# Side-chain choices for a minibinder against a PDZ domain

A leucine on one of the target's strands lies amid a site where charged residues mix with nonpolar ones. The target is a PDZ domain-containing protein from a Candidatus Rokubacteria bacterium, possibly just one domain of it. All structures and binding outcomes here are predictions, with no affinity measurements behind them.

Target sequence: MRLTSMPRAMVGERISAEFGFLLRDPEVQGGEATGRVGTTVPAIASVIRGGAADRAGLEAGDVILQINEQPVLSRDGAREALADASPERPLSLTVRRGGSRLSVTLPSP

Starting binder, a helical protein of 75 residues: QSREEERRLKRAFKRYLRRTKSERTRIYLIIFLRWYEENGEPFTKENLMKFAYWFMGGKESKLLLSELLKFIKSQ

The binder's helix 2 runs across target L22, while helix 3 lies by target M6 and R14. Each variant is compared with the parent sequence, the best design so far. Replacements always refer to the binder.

## W54->F + F55->M

What follows from exchanging two aromatic residues on helix 3?

Prediction: The pair is expected to help. Binder W54 lay against target M6 and P7; F54 instead touches M6, M10, V11 and R14, and its backbone hydrogen-bonds to R14. Binder M55 keeps target R14 but leaves M6, which binder W35 now reaches. The smaller ring may fit this patch better, though neither replacement is tested alone. This variant becomes the parent sequence.

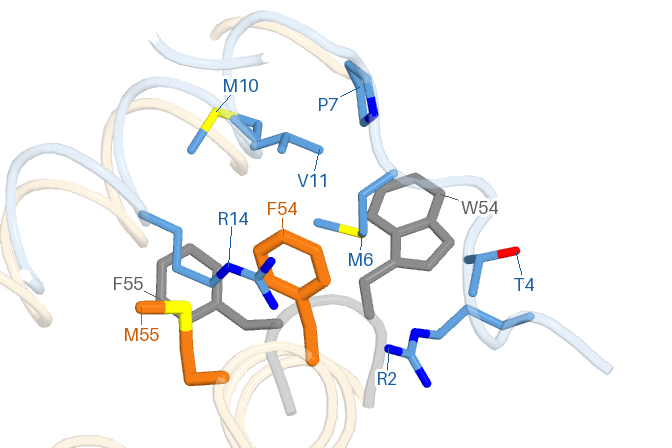
W54->F + F55->M near target M6, M10, V11 and R14, with old side chains gray, new ones orange and target residues blue. Dashes in these pictures mark polar contacts in a single prediction; the text follows the consensus of the predictions, so the two can differ.

## E23->Q + R24->L + K45->R

Do two charges on helix 2 matter, when removed alongside a swap on helix 3?

Prediction: The set is predicted to be harmless, with no gain. Binder Q23 loses a salt bridge to target R49 but still bonds to its backbone. Binder L24 loses a hydrogen bond to target A17's backbone. Both still touch target I48, and position 45 has no lasting contact. The parent sequence stays.

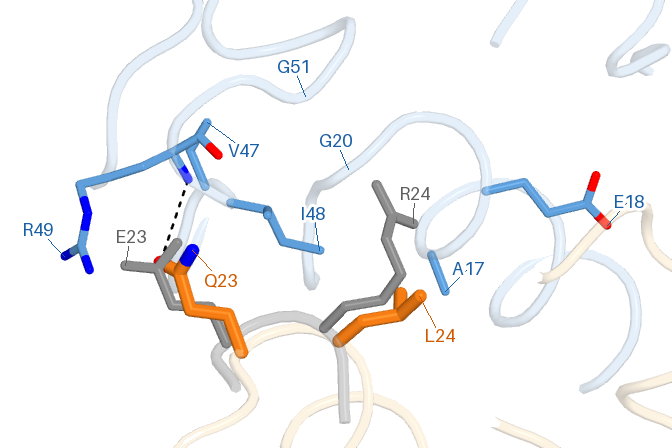
E23->Q + R24->L near target A17, I48 and R49.

## I30->V + W35->L + E60->H

What if two nonpolar residues on helix 2 shrink and helix 4 gains a histidine?

Prediction: The effect is negative. Binder V30 still meets target L22, but L35 keeps only target M6 and M10, losing P7. Binder position 60 loses a faint contact with target E18. Thinner packing is a plausible cause.

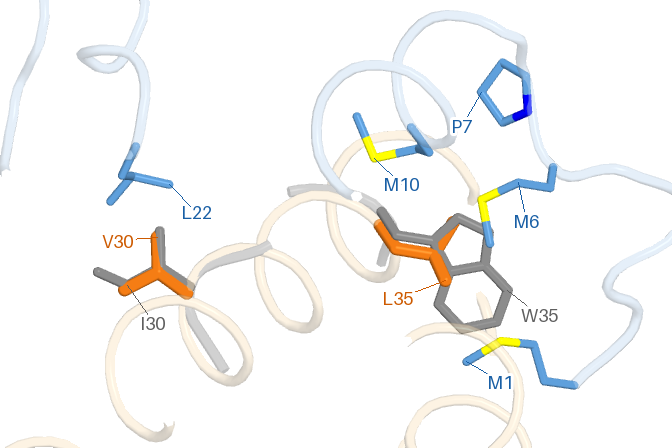
W35->L + I30->V near target P7, M10 and L22.

## I30->S + R34->Q + F54->M

How does the binder fare with two small polar residues on helix 2 and methionine on helix 3?

Prediction: The calculation strongly disfavors it. Binder R34 formed salt bridges with target E13 and D25, rested on L22 and bonded to L23's backbone. Q34 only touches target D25 and bonds to R75. Binder S30 merely grazes target L22, and M54 retreats to target L3 and M6. Any of these losses could contribute.

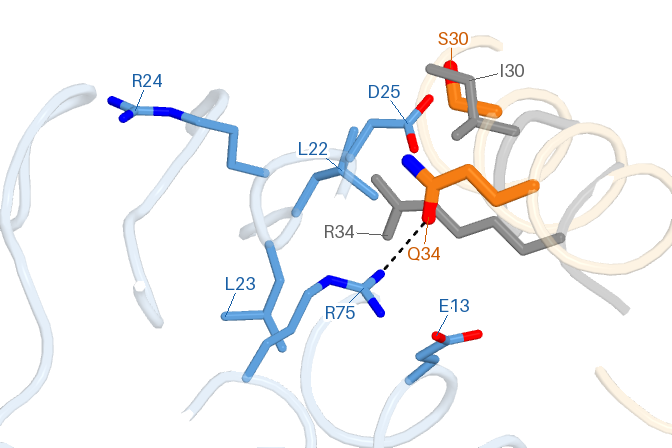
R34->Q + I30->S near target E13, L22 and D25.

## I27->V + W35->R

Can helix 2 take a shorter branch and another positive charge?

Prediction: A large negative effect is computed. Binder V27 retains target A17, L22 and I48, whereas R35 keeps M10 but loses M6 and P7. Arginine probably suits that nonpolar patch poorly, though valine may also fill less space.

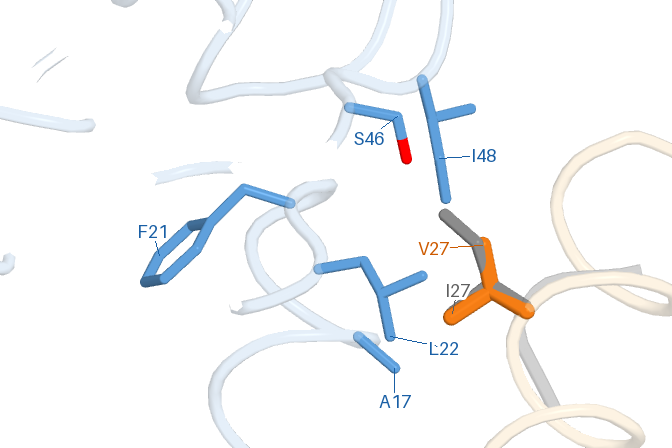
I27->V near target A17, L22 and I48.

## I27->L + Y28->L

Will leucine serve at two adjacent helix 2 positions?

Prediction: It is expected to hurt badly. Binder L27 loses target A17. Binder Y28 packed against that same alanine and hydrogen-bonded to target E18; L28 only brushes A17 and has no hydroxyl to offer. Shape seems to matter as well as greasiness.

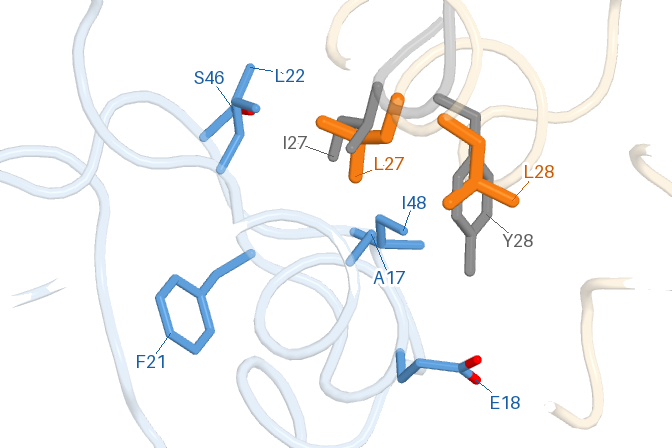
I27->L + Y28->L near target A17, E18 and L22.

## Y28->H + R34->D

What comes of a smaller ring and a charge reversal on helix 2?

Prediction: The pair is strongly disfavored. No reliable complex emerges, so new contacts are unknown. Aspartate would face the acidic target E13 and D25, inviting repulsion, and histidine may not reach target E18 as tyrosine did.

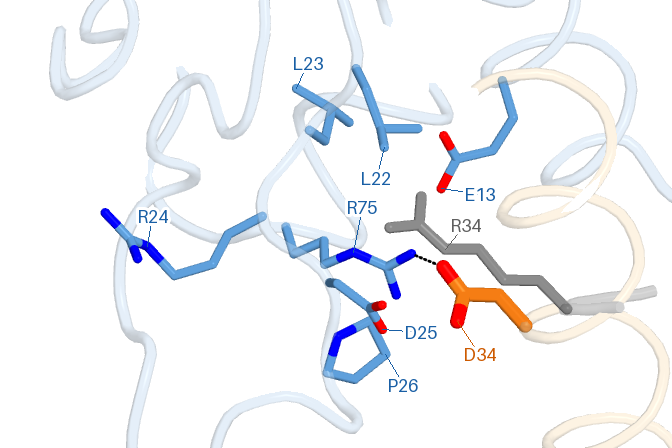
R34->D near target E13 and D25.

## I27->M + I31->K + E60->A

How do two long side chains on helix 2 fare, with alanine on helix 4?

Prediction: They are predicted to be very harmful, and the binder's placement becomes uncertain. Binder I31 packed against target E13 and L22, so lysine might bring charge into a covered spot. Methionine also changes position 27's shape, while binder E60 had little contact to lose.

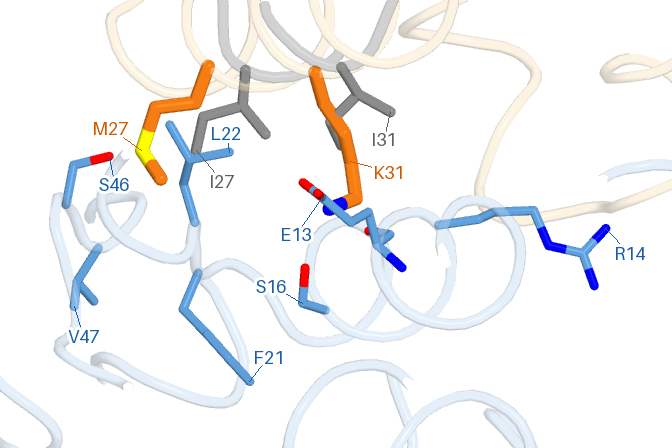
I31->K + I27->M, overlaid on the parent's pose, near target E13 and L22.

## E23->D + R34->K + M55->Y

Is keeping both helix 2 charges enough, as helix 3 gains a tyrosine?

Prediction: The calculation disfavors this heavily and finds no dependable pose. Lysine lacks arginine's broad, branched tip, which may be needed to engage target E13, D25 and L23 together. Binder D23 also has less reach toward target R49, and Y55 adds bulk by target R14.

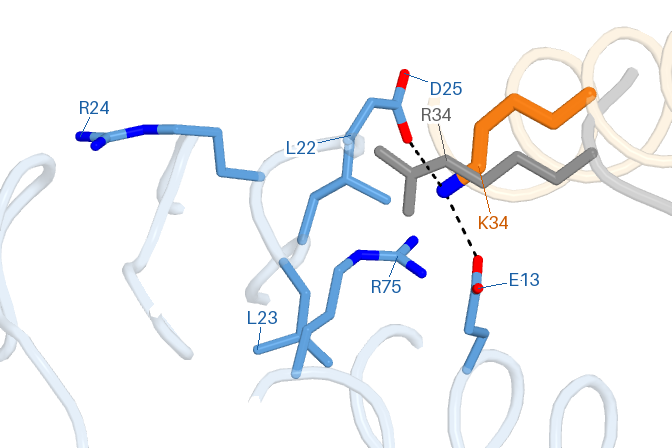
R34->K near target E13, L23 and D25.

## I27->W + I31->N + E60->Y

What happens with new rings on helices 2 and 4, plus an asparagine?

Prediction: The effect is sharply negative, with no trustworthy arrangement. Both binder isoleucines had covered target L22. Tryptophan may crowd that surface, while asparagine offers it little nonpolar area.

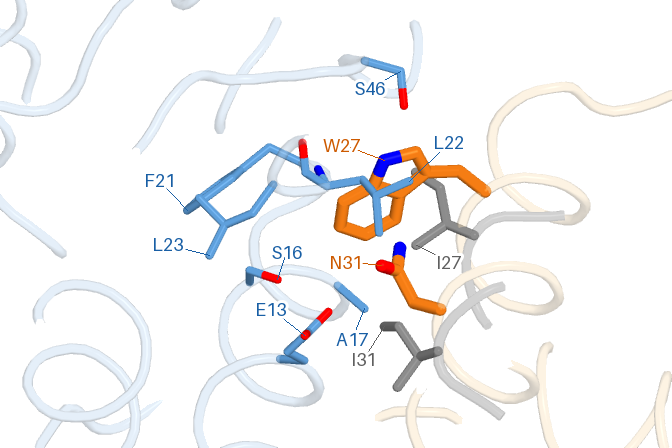
I27->W + I31->N, overlaid on the parent's pose, near target A17 and L22.

## R34->Y + M55->I

Can tyrosine on helix 2 and isoleucine on helix 3 stand in?

Prediction: They are expected to hurt greatly. Binder Y34 touches target E13 and D25 and bonds to D25's backbone, but forms no salt bridges. Since binder I55 still meets target R14, losing the arginine's network is the likelier cause.

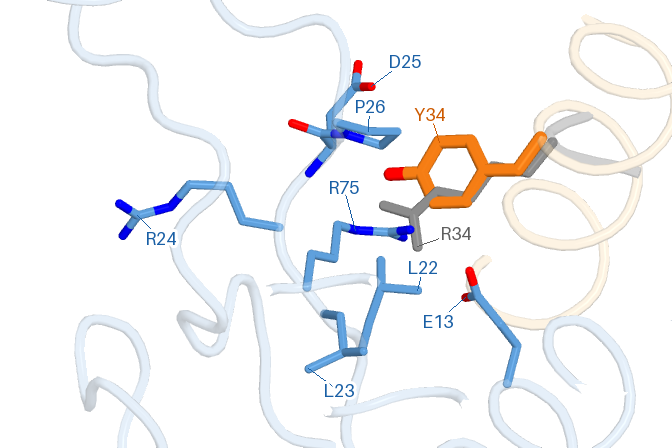
R34->Y near target E13 and D25.

## I27->S + R34->Q

How does helix 2 respond to two neutral polar residues?

Prediction: The variant is strongly disfavored and cannot be placed with confidence. Serine presumably leaves target A17, L22 and I48 poorly covered, and glutamine cannot balance the charges of target E13 and D25.

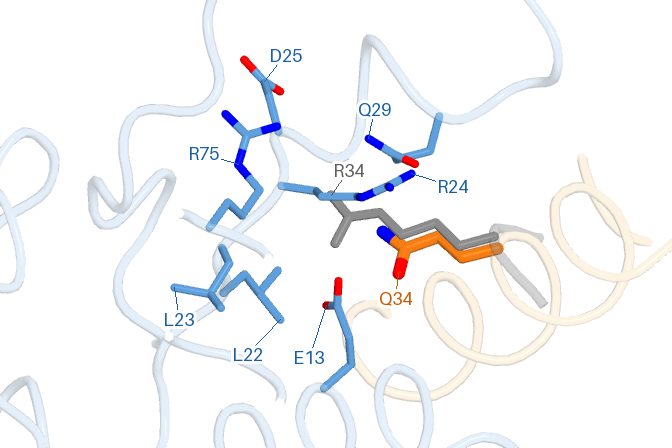
R34->Q near target E13, L23 and D25.

## I30->E + E38->I

What if an acidic and a nonpolar residue trade places along helix 2?

Prediction: The trade is predicted to be very harmful, leaving the pose unresolved. It would put charge beside target L22 and remove binder E38's salt bridge to target R79. Relieving E38's possible repulsion from target E13 apparently does not compensate.

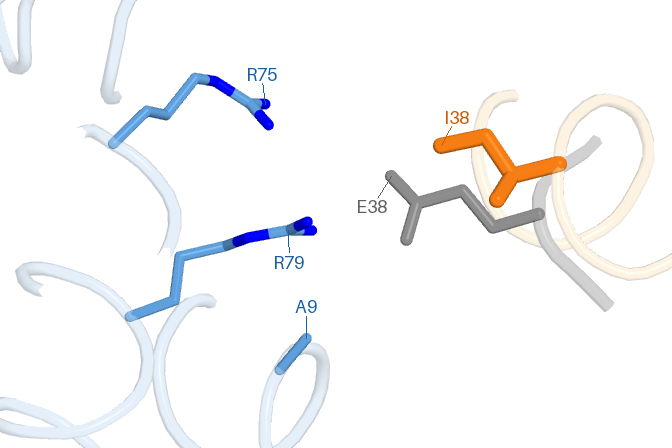
E38->I, overlaid on the parent's pose, near target R75 and R79.

## E23->I + I27->E + K50->L

Does moving an acid one turn along helix 2 work, with leucine on helix 3?

Prediction: The computed effect is strongly negative, without a reliable complex. Binder E27 would bring charge among target A17, L22 and I48. Binder I23 has no polar side chain for target R49, and L50 replaces a lysine that touched target R2.

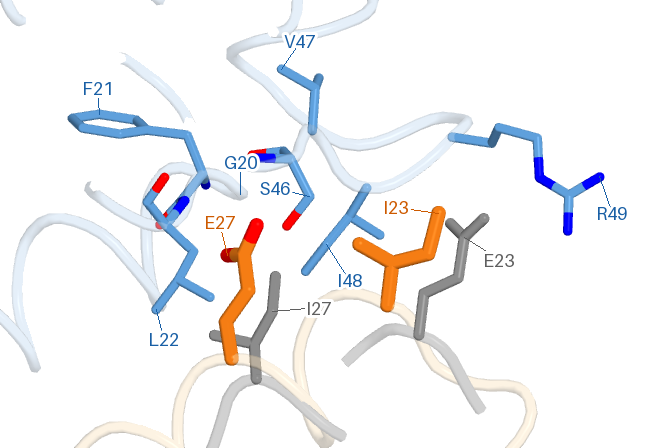
I27->E + E23->I, overlaid on the parent's pose, near target L22, I48 and R49.

## I31->W + E38->D + N39->F

How does helix 2 handle two added rings and a shorter acid?

Prediction: They are expected to hurt severely, and no convincing pose appears. Binder W31 may be too large beside target E13 and L22, and D38 may fall short of target R79. Binder N39 had only skimmed target P7 and M10.

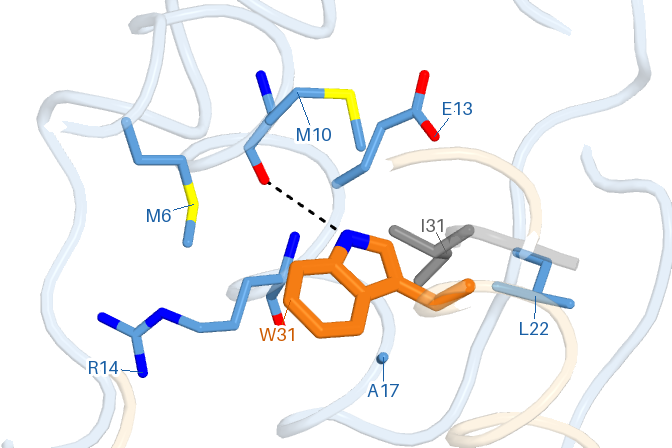
I31->W near target E13, A17 and L22.

## E23->Q + N39->T + K50->Q

What do three neutral polar residues across helices 2 and 3 bring?

Prediction: The calculation favors them. Binder Q23 gives up the salt bridge to target R49 but bonds to the backbones of both V47 and R49; an amide can donate as well as accept hydrogen bonds. Binder Q50 shifts from target R2 to L3, and T39 just brushes target P7. Binder E38 also no longer sits close to target E13. E23->Q appeared earlier in a neutral variant, so it cannot claim sole credit. This becomes the parent sequence.

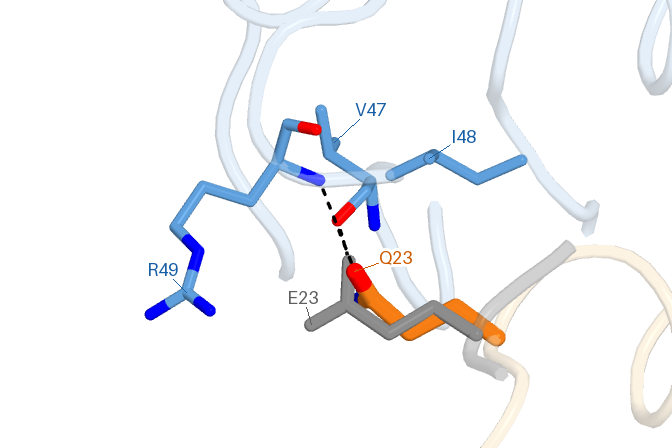
E23->Q near target V47, I48 and R49.

## F32->I + I72->V

What is the effect of trimming nonpolar residues on helices 2 and 4?

Prediction: It is negative. Neither position touches the target consistently, before or after, so contacts offer no explanation. The binder's own packing may suffer.

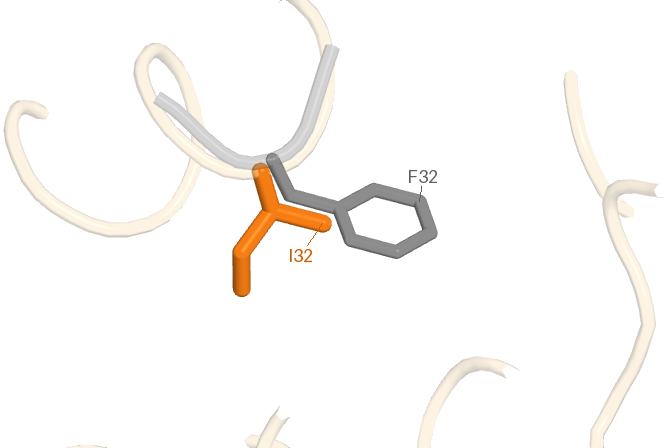
F32->I, with no target residue near enough to draw.

## R34->M + E41->I + P42->F

How do three hydrophobic replacements in helix 2 and the following loop fare?

Prediction: They are heavily disfavored. Binder M34 rests on target M10 and E13 but loses both salt bridges and the bond to L23's backbone. Binder I41 gains target M1, and F42 finds no steady partner. The added packing seems a poor substitute for the polar network.

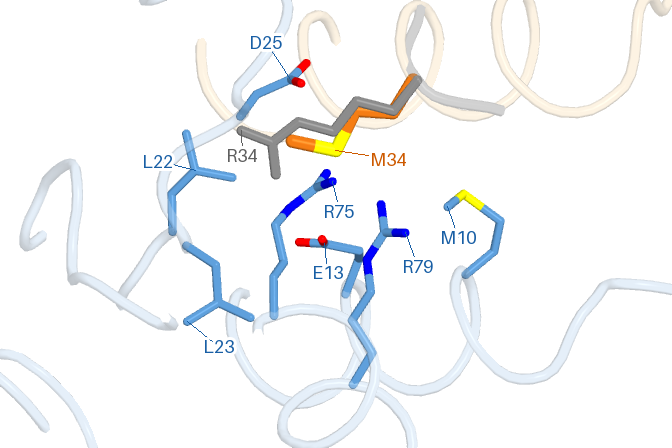
R34->M near target M10, E13 and D25.

## E41->R + P42->R + N47->S

What about two arginines in that loop and a serine on helix 3?

Prediction: These are predicted to be harmless but no help. Binder R41 skims target S5, R42 has no lasting contact, and S47 loses faint contacts with target R2 and L3. The parent sequence stands.

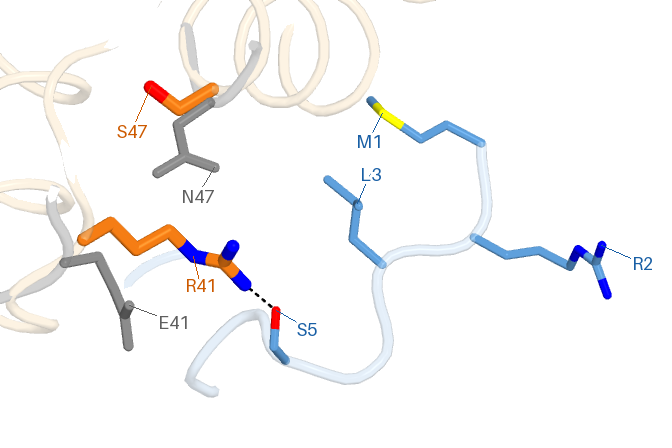
E41->R + N47->S near target R2, L3 and S5.

## The resulting design

The best design carries W54->F + F55->M and E23->Q + N39->T + K50->Q. The calculation favors it far above the start and models its interface confidently.

Final sequence: QSREEERRLKRAFKRYLRRTKSQRTRIYLIIFLRWYEETGEPFTKENLMQFAYFMMGGKESKLLLSELLKFIKSQ

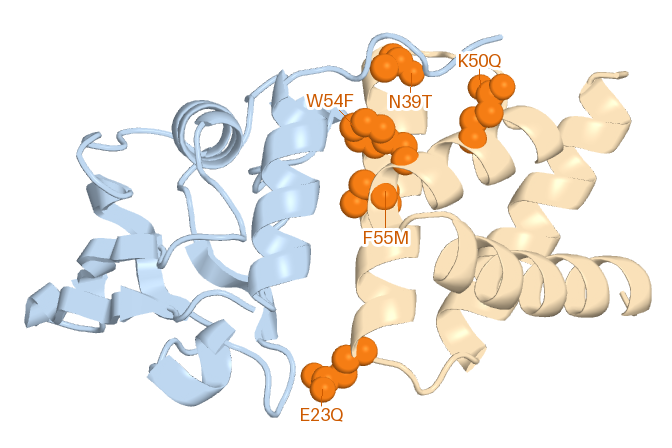
The final complex, with the target pale blue, the binder pale orange and side chains differing from the start as orange spheres.

## What this target wants

The predictions favor isoleucines at binder positions 27, 30 and 31 around target L22, and arginine at binder 34 to engage target E13, D25 and L23's backbone. They also favor keeping binder Y28 by target A17, W35 by target M10 and E38 opposite target R79. Every variant altering these positions is predicted to be harmful, though always with several replacements at once.

On helix 3, the favored combination places F54 against target M6, V11 and R14, M55 against R14, and Q50 against L3. At binder 23, neutral glutamine suits the exposed backbone of target V47 and R49. Binder positions 24, 41, 42, 45 and 47 tolerate some change.

The calculations argue against charged, polar or oversized replacements for the isoleucines, against any tested substitute for R34, even lysine, and against assuming that nonpolar residues outside the interface can be trimmed freely.